# Notebook: A Nanobody Against Ribonuclease P Protein Component

The target is the ribonuclease P protein component from Fusibacter; the sequence may be one domain of it.

Target sequence: MTFESLKKPSEFSKVYKRGKSFADKNIVVYYMPNHLNITRIGFSISKKVGNSVVRNRTRRLIRESFRTTFEGFDGYDLIFVARVRSNQADYHEIKRSLKYIFKRINIS

Starting binder, a nanobody numbered sequentially from its first residue: QVQLQESGGGLVQAGGSLRLSCAASGTIFRFANTGWYRQAPGKERELVASIDLFGDTDYADSVKGRFTISRDNAKNTVYLQMNSLKPEDTAVYYCAVEDMISVSSGNDLDYWGQGTQVTVSS

Co-folded model of the target and the binder:
Amino acid sequence: MTFESLKKPSEFSKVYKRGKSFADKNIVVYYMPNHLNITRIGFSISKKVGNSVVRNRTRRLIRESFRTTFEGFDGYDLIFVARVRSNQADYHEIKRSLKYIFKRINIS
Amino acid sequence: QVQLQESGGGLVQAGGSLRLSCAASGTIFRFANTGWYRQAPGKERELVASIDLFGDTDYADSVKGRFTISRDNAKNTVYLQMNSLKPEDTAVYYCAVEDMISVSSGNDLDYWGQGTQVTVSS
Repeated sequence: MTFESLKKPSEFSKVYKRGKSFADKNIVVYYMPNHLNITRIGFSISKKVGNSVVRNRTRRLIRESFRTTFEGFDGYDLIFVARVRSNQADYHEIKRSLKYIFKRINIS
Repeated sequence: QVQLQESGGGLVQAGGSLRLSCAASGTIFRFANTGWYRQAPGKERELVASIDLFGDTDYADSVKGRFTISRDNAKNTVYLQMNSLKPEDTAVYYCAVEDMISVSSGNDLDYWGQGTQVTVSS
């Protein structure tokens, strides 16, 4: 699946302020229609998750789990917020988190 | 452009209290991970307290129970309440906020204030 990045602070703020969210123990997903026929994604990863190596690993696991597992998010902006517990999660746990979350929000 | 302005520093006797404020323009503290850091002369800058977009806080062990971070979203301001101050708390205190775009892309940059001096006399 292909997607683009959110690139402006106003794009993040709009999703946080106007969008909906759903979470499990590892990840919060914020989401909102964008009217662009493309998928755009962003990440928020607190320094409480770990150092830069840990945070980059966490971001990569979420990004790759999303890219390889899902399709059909065109028209949505999504923000993946890593919760502190995600620093203990491997690829399979992150993938399971995303499957659970997206089943519940039912946009794909 | 993001600008951060700290205030509330000064000279205080041991056991006293100060409240630091950090007002922001060009970003919104409600949606960003924010923290207070301090640096004493000849020492590395260290995290003192942080608050995330969920309102969850974290503290350095040396200040737990004495310092409290809080956020006023209406004023776009973050505070550090410092009680039971000790001479070892003497430092320049800095406010910092994450750059959301850099964090999202994996570069993990922050914006920093100019700092405010806190001096605790014995």

Every structure and every effect on binding described here was computed by a prediction model, not measured in a laboratory.

## 1. D58M, S104A

The first variant carried two mutations in the starting design. D58, in CDR2, only grazed the target's K48. S104, in CDR3, lay against the target's F12 and F43, and its side chain hydrogen-bonded to the backbone of F43. The variant was far inferior by the score, so the starting design remained the running best. The model no longer placed the binder with confidence, leaving no new contacts to read. The pair removed a negative charge near a lysine and a hydroxyl that had a partner, and either loss could have contributed.

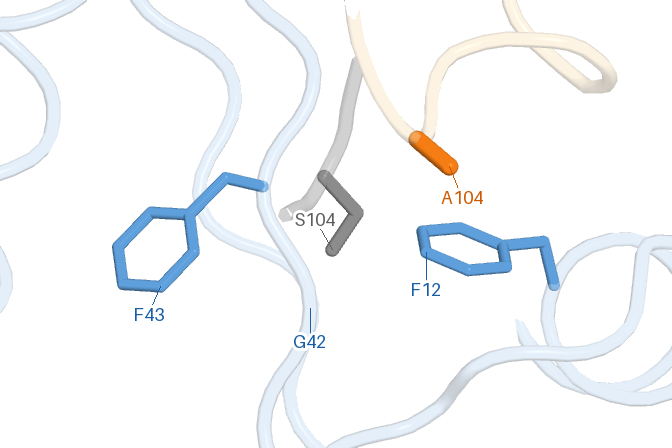
Close-up of S104A, with the old side chain in gray, the new one in orange and the target's F12, G42 and F43 in blue. The close-ups each come from a single predicted structure, whose polar contacts are dashed; the text goes by what most predictions agree on, which may be fewer bonds.

## 2. F31V

F31 sits in CDR1, where its ring lay against the target's S13, Y16 and K17. This variant replaced it with valine. By the score it was far inferior to the running best, which stayed as it was. The predicted placement became uncertain, so no contact of V31 could be trusted. Valine is smaller and has no aromatic ring, and it probably could not cover the same surface.

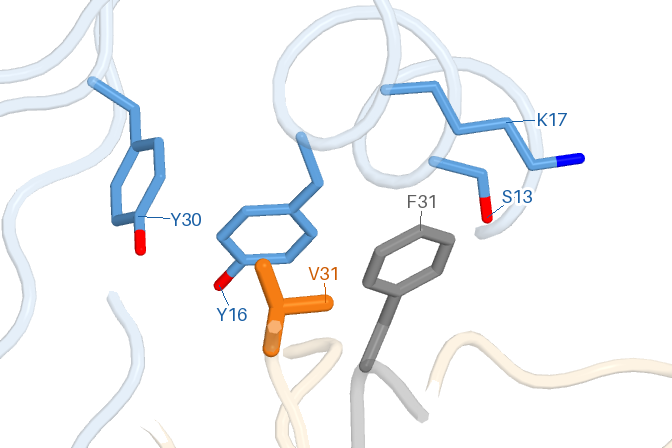
Close-up of F31V, with the target's S13, Y16, K17 and Y30.

## 3. L53M

L53, in CDR2, rested against the target's Y16. The mutation to methionine kept a hydrophobic side chain but made it longer and more flexible. The two designs were about level by the score, and the running best was kept. M53 still lay against Y16 and now reached the target's Y30 too, as its extra length may have allowed. The contacts do not explain why this brought no predicted gain.

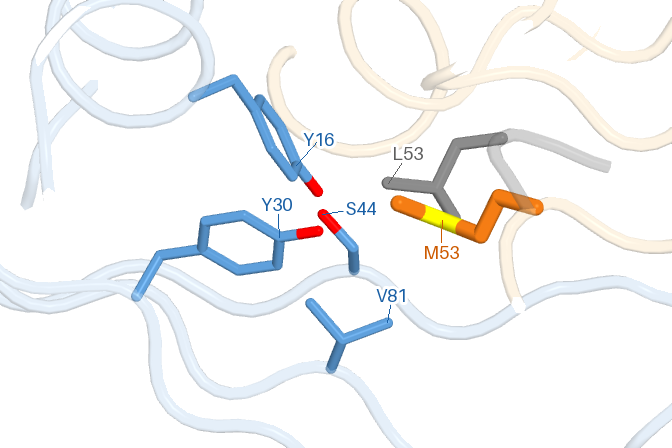
Close-up of L53M, with the target's Y16, Y30, S44 and V81.

## 4. S105P

S105, in CDR3, made only slight contact with the target's R59. Here it became proline. The variant turned out far inferior by the score, and the running best did not change. The model gave no dependable placement for it. So slight a contact cannot account for so large a drop; proline's rigid backbone may instead have disturbed the shape of the loop.

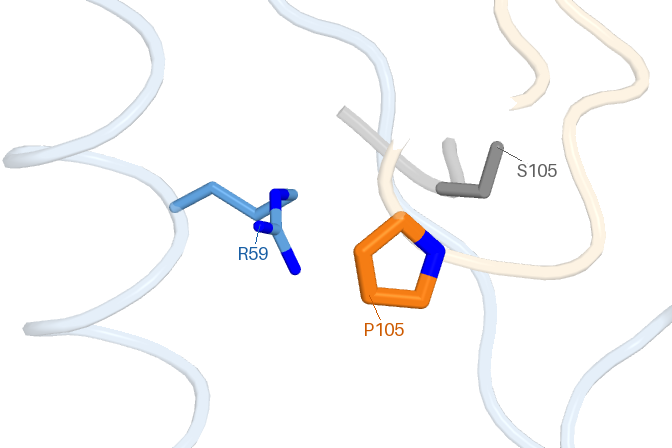
Close-up of S105P, the variant laid onto the earlier design's pose, with the target's R59.

## 5. I28D, S104A

This variant paired a CDR1 mutation with a CDR3 mutation. I28 lightly touched the target's S13. S104 still lay against F12 and F43, with its side chain hydrogen-bonded to the backbone of F43. By the score the variant was superior, and both mutations were carried forward into a new running best.

The binder shifted on the target. D28 came lightly near K17, and A104 settled against F12 and S44. N33 and E98 each gained a hydrogen bond to the target's S46, and D56 formed a salt bridge with R83. In exchange, F31 lost S13, I101 lost K7, and D52 lost its salt bridge with K48. A new negative charge facing a basic surface may have helped, but the two mutations were not separated. S104A had also been in the first, failed pair, so its effect seems to depend on its company.

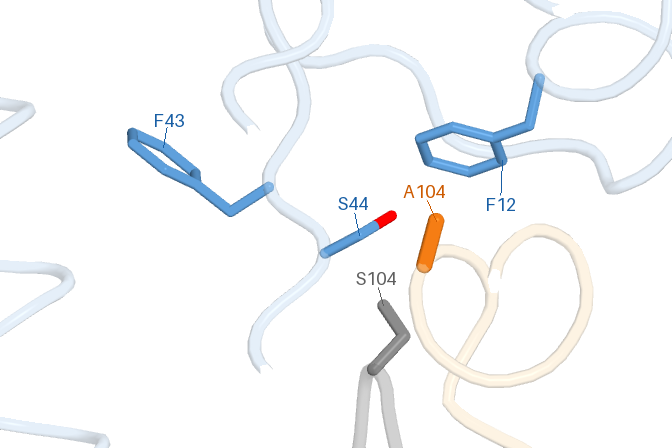
Close-up of S104A, the old binder laid onto the new pose, with the target's F12, F43 and S44.

## 6. D28F, I101M

Both mutations were made in the new running best. D28, in CDR1, lay lightly near the target's K17, while I101, in CDR3, was lodged against F12, S13 and Y16. The variant was far inferior by the score and was not kept. Its predicted position could not be trusted, so the new side chains' contacts are unknown. D28F removed a negative charge close to a lysine, which may have hurt, though I101M could equally be responsible.

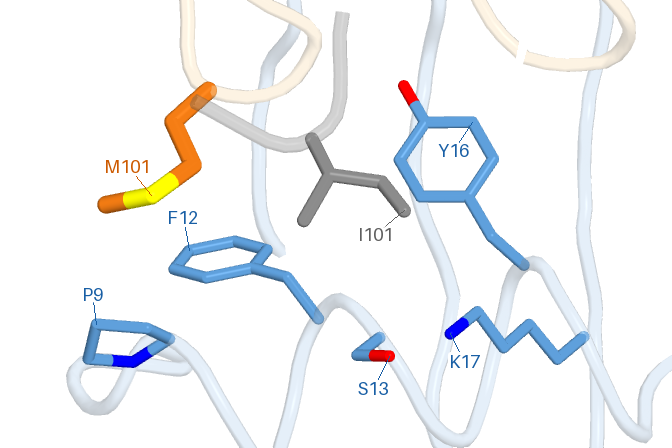
Close-up of I101M, the variant laid onto the earlier design's pose, with the target's P9, F12, S13, Y16 and K17.

## 7. D28A, D110Y

D28 was again near K17. D110, in CDR3, held a salt bridge with the target's K47. This variant turned the first into alanine and the second into tyrosine. Again the result was far inferior by the score, and the running best stood. No reliable arrangement was predicted. Together the mutations took away two negative charges facing lysines, a likely cost, but their shares cannot be told apart.

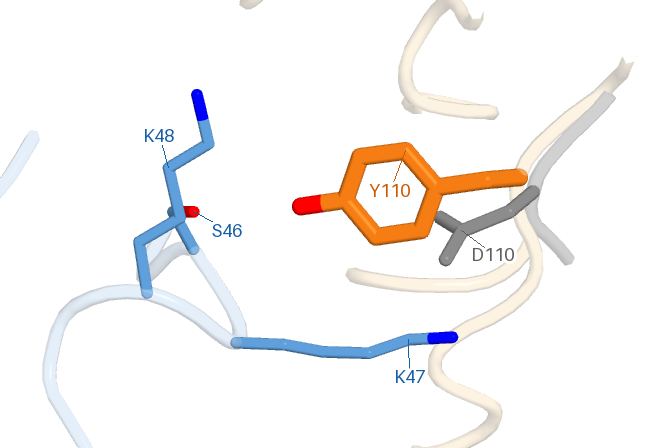
Close-up of D110Y, the variant laid onto the earlier design's pose, with the target's S46, K47 and K48.

## 8. I101T

I101 occupied the same place in CDR3, against the target's F12, S13 and Y16. Threonine, tested here alone, is smaller and more polar. By the score this variant was far inferior, and I101 was retained. The binder shifted: T101 kept S13 and Y16 but lost F12. V103 moved against F12, while A104 let go of it and S105 lost both P9 and F12. Threonine's weaker hydrophobic character probably suited this greasy patch less well.

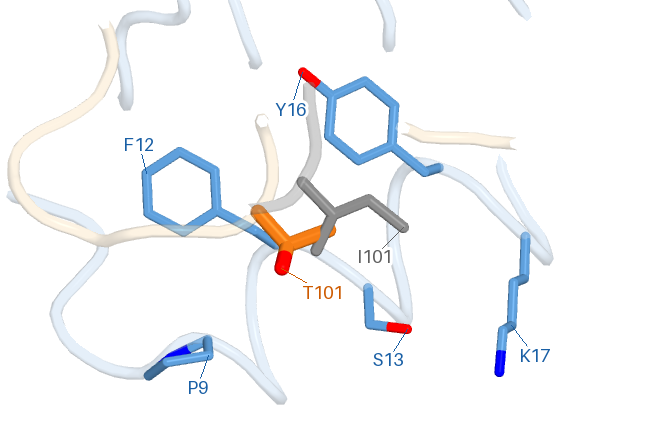
Close-up of I101T, with the target's P9, F12, S13, Y16 and K17.

## 9. F31Y, A32F

In the running best, F31 lay against the target's Y16 and K17, while its CDR1 neighbor A32 had no steady target contact. The variant changed them to tyrosine and phenylalanine. It proved far inferior by the score, leaving the running best in place. The model could not settle on a placement. Both new side chains are larger than the old, so crowding is a possible cause, but the pair does not show which mutation did the damage.

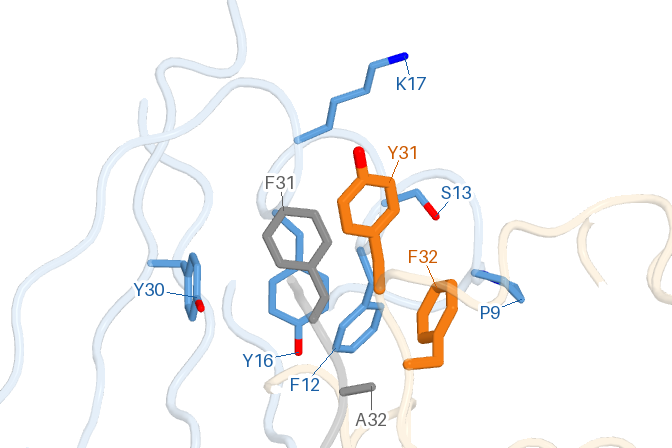
Close-up of F31Y and A32F, with the target's P9, F12, S13, Y16, K17 and Y30.

## 10. S50V, S105R

S50, in CDR2, lightly touched the target's K48. S105, in CDR3, now rested against P9 and F12. They became valine and arginine. The variant and the running best were nearly equal by the score, and neither mutation was carried forward. V50 sat more fully against K48, and R105 kept P9 and F12. M100 gained a hydrogen bond from its backbone to Y16, and V103 reached I45. Adding a positive charge near a basic surface may have offset these gains.

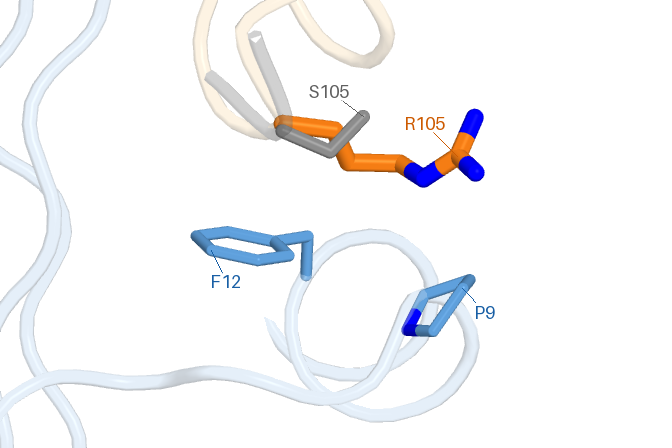
Close-up of S105R, with the target's P9 and F12.

## 11. A104W

A104, in CDR3, was a small side chain resting against the target's F12 and S44. This variant put tryptophan there. It was far inferior by the score, and A104 stayed. No trustworthy placement came out of the prediction. Tryptophan is aromatic, like F12, but far bulkier than alanine, and there was probably too little room for it.

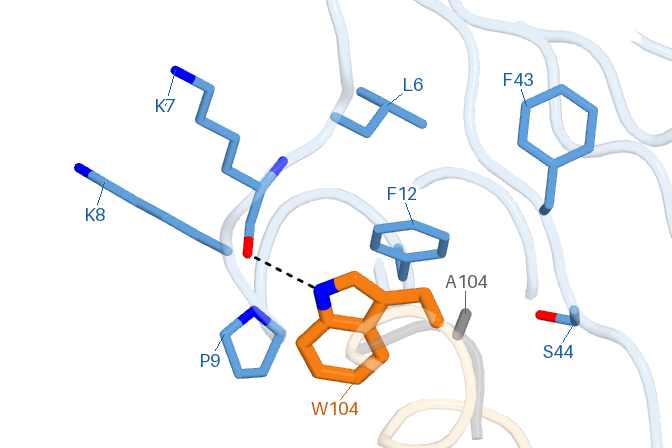
Close-up of A104W, with the target's L6, K7, K8, P9, F12, F43 and S44.

## 12. F31R

F31 still covered the target's Y16 and K17. Here arginine took its place, exchanging a neutral aromatic ring for a long, positively charged chain. The variant was far inferior by the score, and the running best was unchanged. The model lost confidence in where the binder sat. The new charge would probably have been repelled by the lysine that F31 had covered.

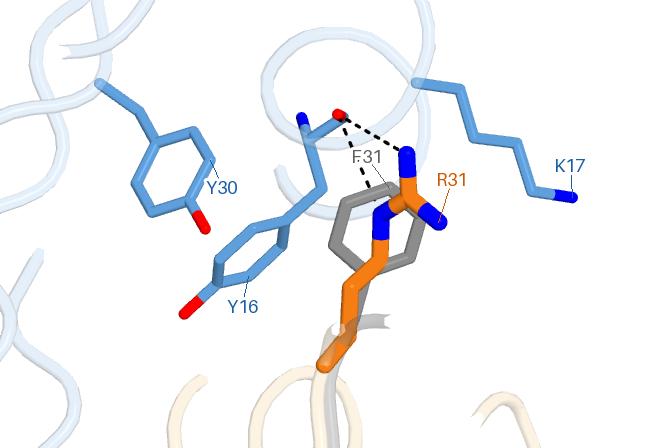
Close-up of F31R, with the target's Y16, K17 and Y30.

## 13. L53M

This mutation was tried again, now in the background containing D28 and A104. There L53 made only slight contact with the target's Y16 and Y30. This time the variant was superior by the score, and M53 was carried forward. M53 lay firmly against both tyrosines, and I101 also gained contact with P9. Methionine's longer, flexible chain probably filled the space better in the shifted pose.

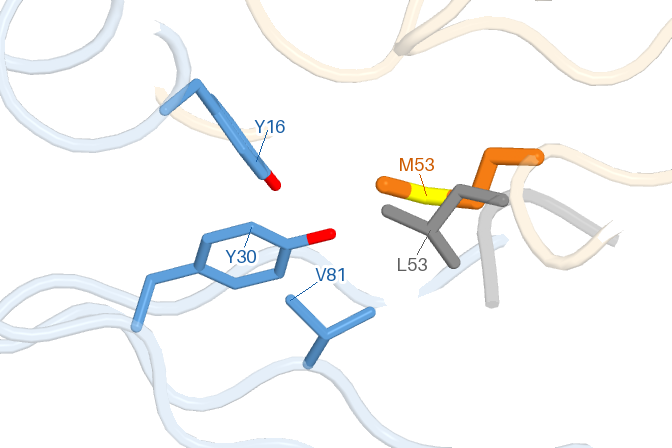
Close-up of L53M, with the target's Y16, Y30 and V81.

## 14. D56G

D56, in CDR2, held a salt bridge with the target's R83. Glycine removed the whole side chain. The variant was far inferior by the score, and D56 was kept. G56 only grazed K48, and the binder shifted. N33 exchanged its hydrogen bond to S46 for others to S44 and the backbone of I45. F54 lost V28, E98 lost its hydrogen bond to S46, and the binder's R30 came close to the target's K17, which has the same charge. Loss of the salt bridge is the likeliest cause.

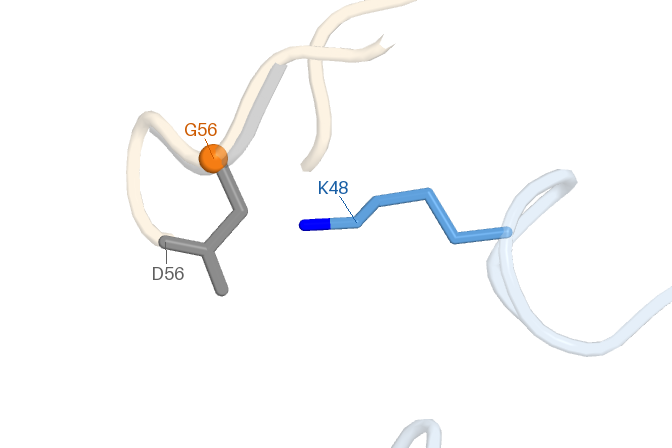
Close-up of D56G, the old binder laid onto the new pose, with the target's K48.

## 15. S102L

S102, in CDR3, had no steady contact with the target. Leucine put a larger, hydrophobic side chain there. The variant was superior by the score, and L102 joined the running best. It settled against the target's P9, with no other notable change in contacts. Covering a hydrophobic residue that this position had left untouched plausibly explains the predicted gain.

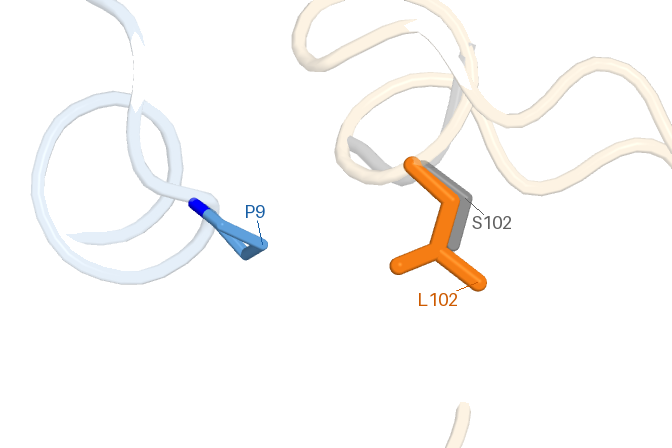
Close-up of S102L, with the target's P9.

## 16. D52V

D52, in CDR2, lightly touched the target's K48. The mutation to valine removed its negative charge. The variant was inferior by the score, so D52 was retained. V52 lay more fully against K48, but S50 lost its hydrogen bond to that lysine and L102 lost P9. More contact did not compensate, perhaps because an acidic side chain suits a lysine better than a hydrophobic one.

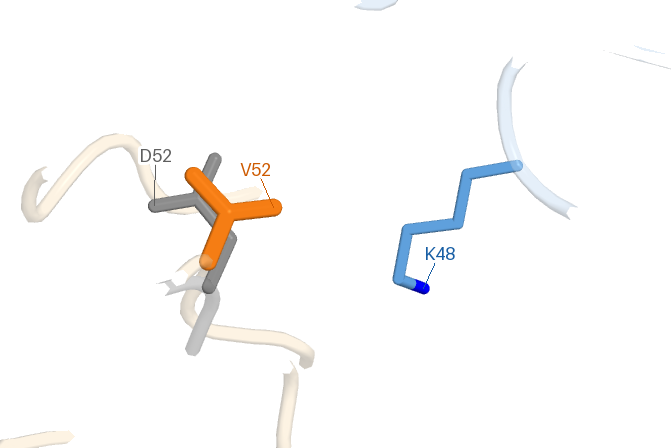
Close-up of D52V, with the target's K48.

## The overall best

The overall best was the variant from entry 15, which carried I28D, S104A, L53M and S102L. It was far superior to the starting design by the score, with a confidently predicted interface.

Final binder sequence: QVQLQESGGGLVQAGGSLRLSCAASGTDFRFANTGWYRQAPGKERELVASIDMFGDTDYADSVKGRFTISRDNAKNTVYLQMNSLKPEDTAVYYCAVEDMILVASGNDLDYWGQGTQVTVSS

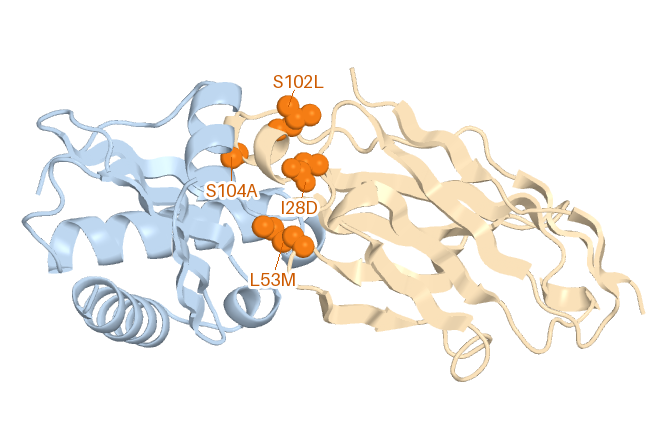
The whole final complex, with the target in pale blue, the binder in pale orange and the side chains that differ from the start as orange spheres.

## What this target wants from a binder

The predictions favor a hydrophobic center ringed by acidic side chains. At position 31, they favor phenylalanine against the target's Y16 and K17: valine and arginine each failed alone, while tyrosine was tested only beside A32F. Isoleucine at 101 suits the patch formed by P9, S13 and Y16. Threonine was much worse there; methionine remains unresolved because it came with D28F. Leucine at 102 adds cover over P9, and methionine at 53 suits Y16 and Y30, though its benefit appeared only in the later background.

Around that center, the target's lysines and arginines call for negative charge. D56, paired with R83, has the clearest support, and D52 near K48 has some. D108 and D110 form salt bridges with R55 and K47, but D108 was never varied and D110 only alongside D28A. Aspartate at 28 also looks favorable, though it was never tested alone.

Position 104 is best kept small: alanine worked beside D28, and tryptophan did not. At 105, proline is best avoided, while arginine was tolerated together with S50V. In general, the predictions advise against giving up acids that face the basic surface, placing positive charge beside K17, or forcing bulk into the tight part of CDR3.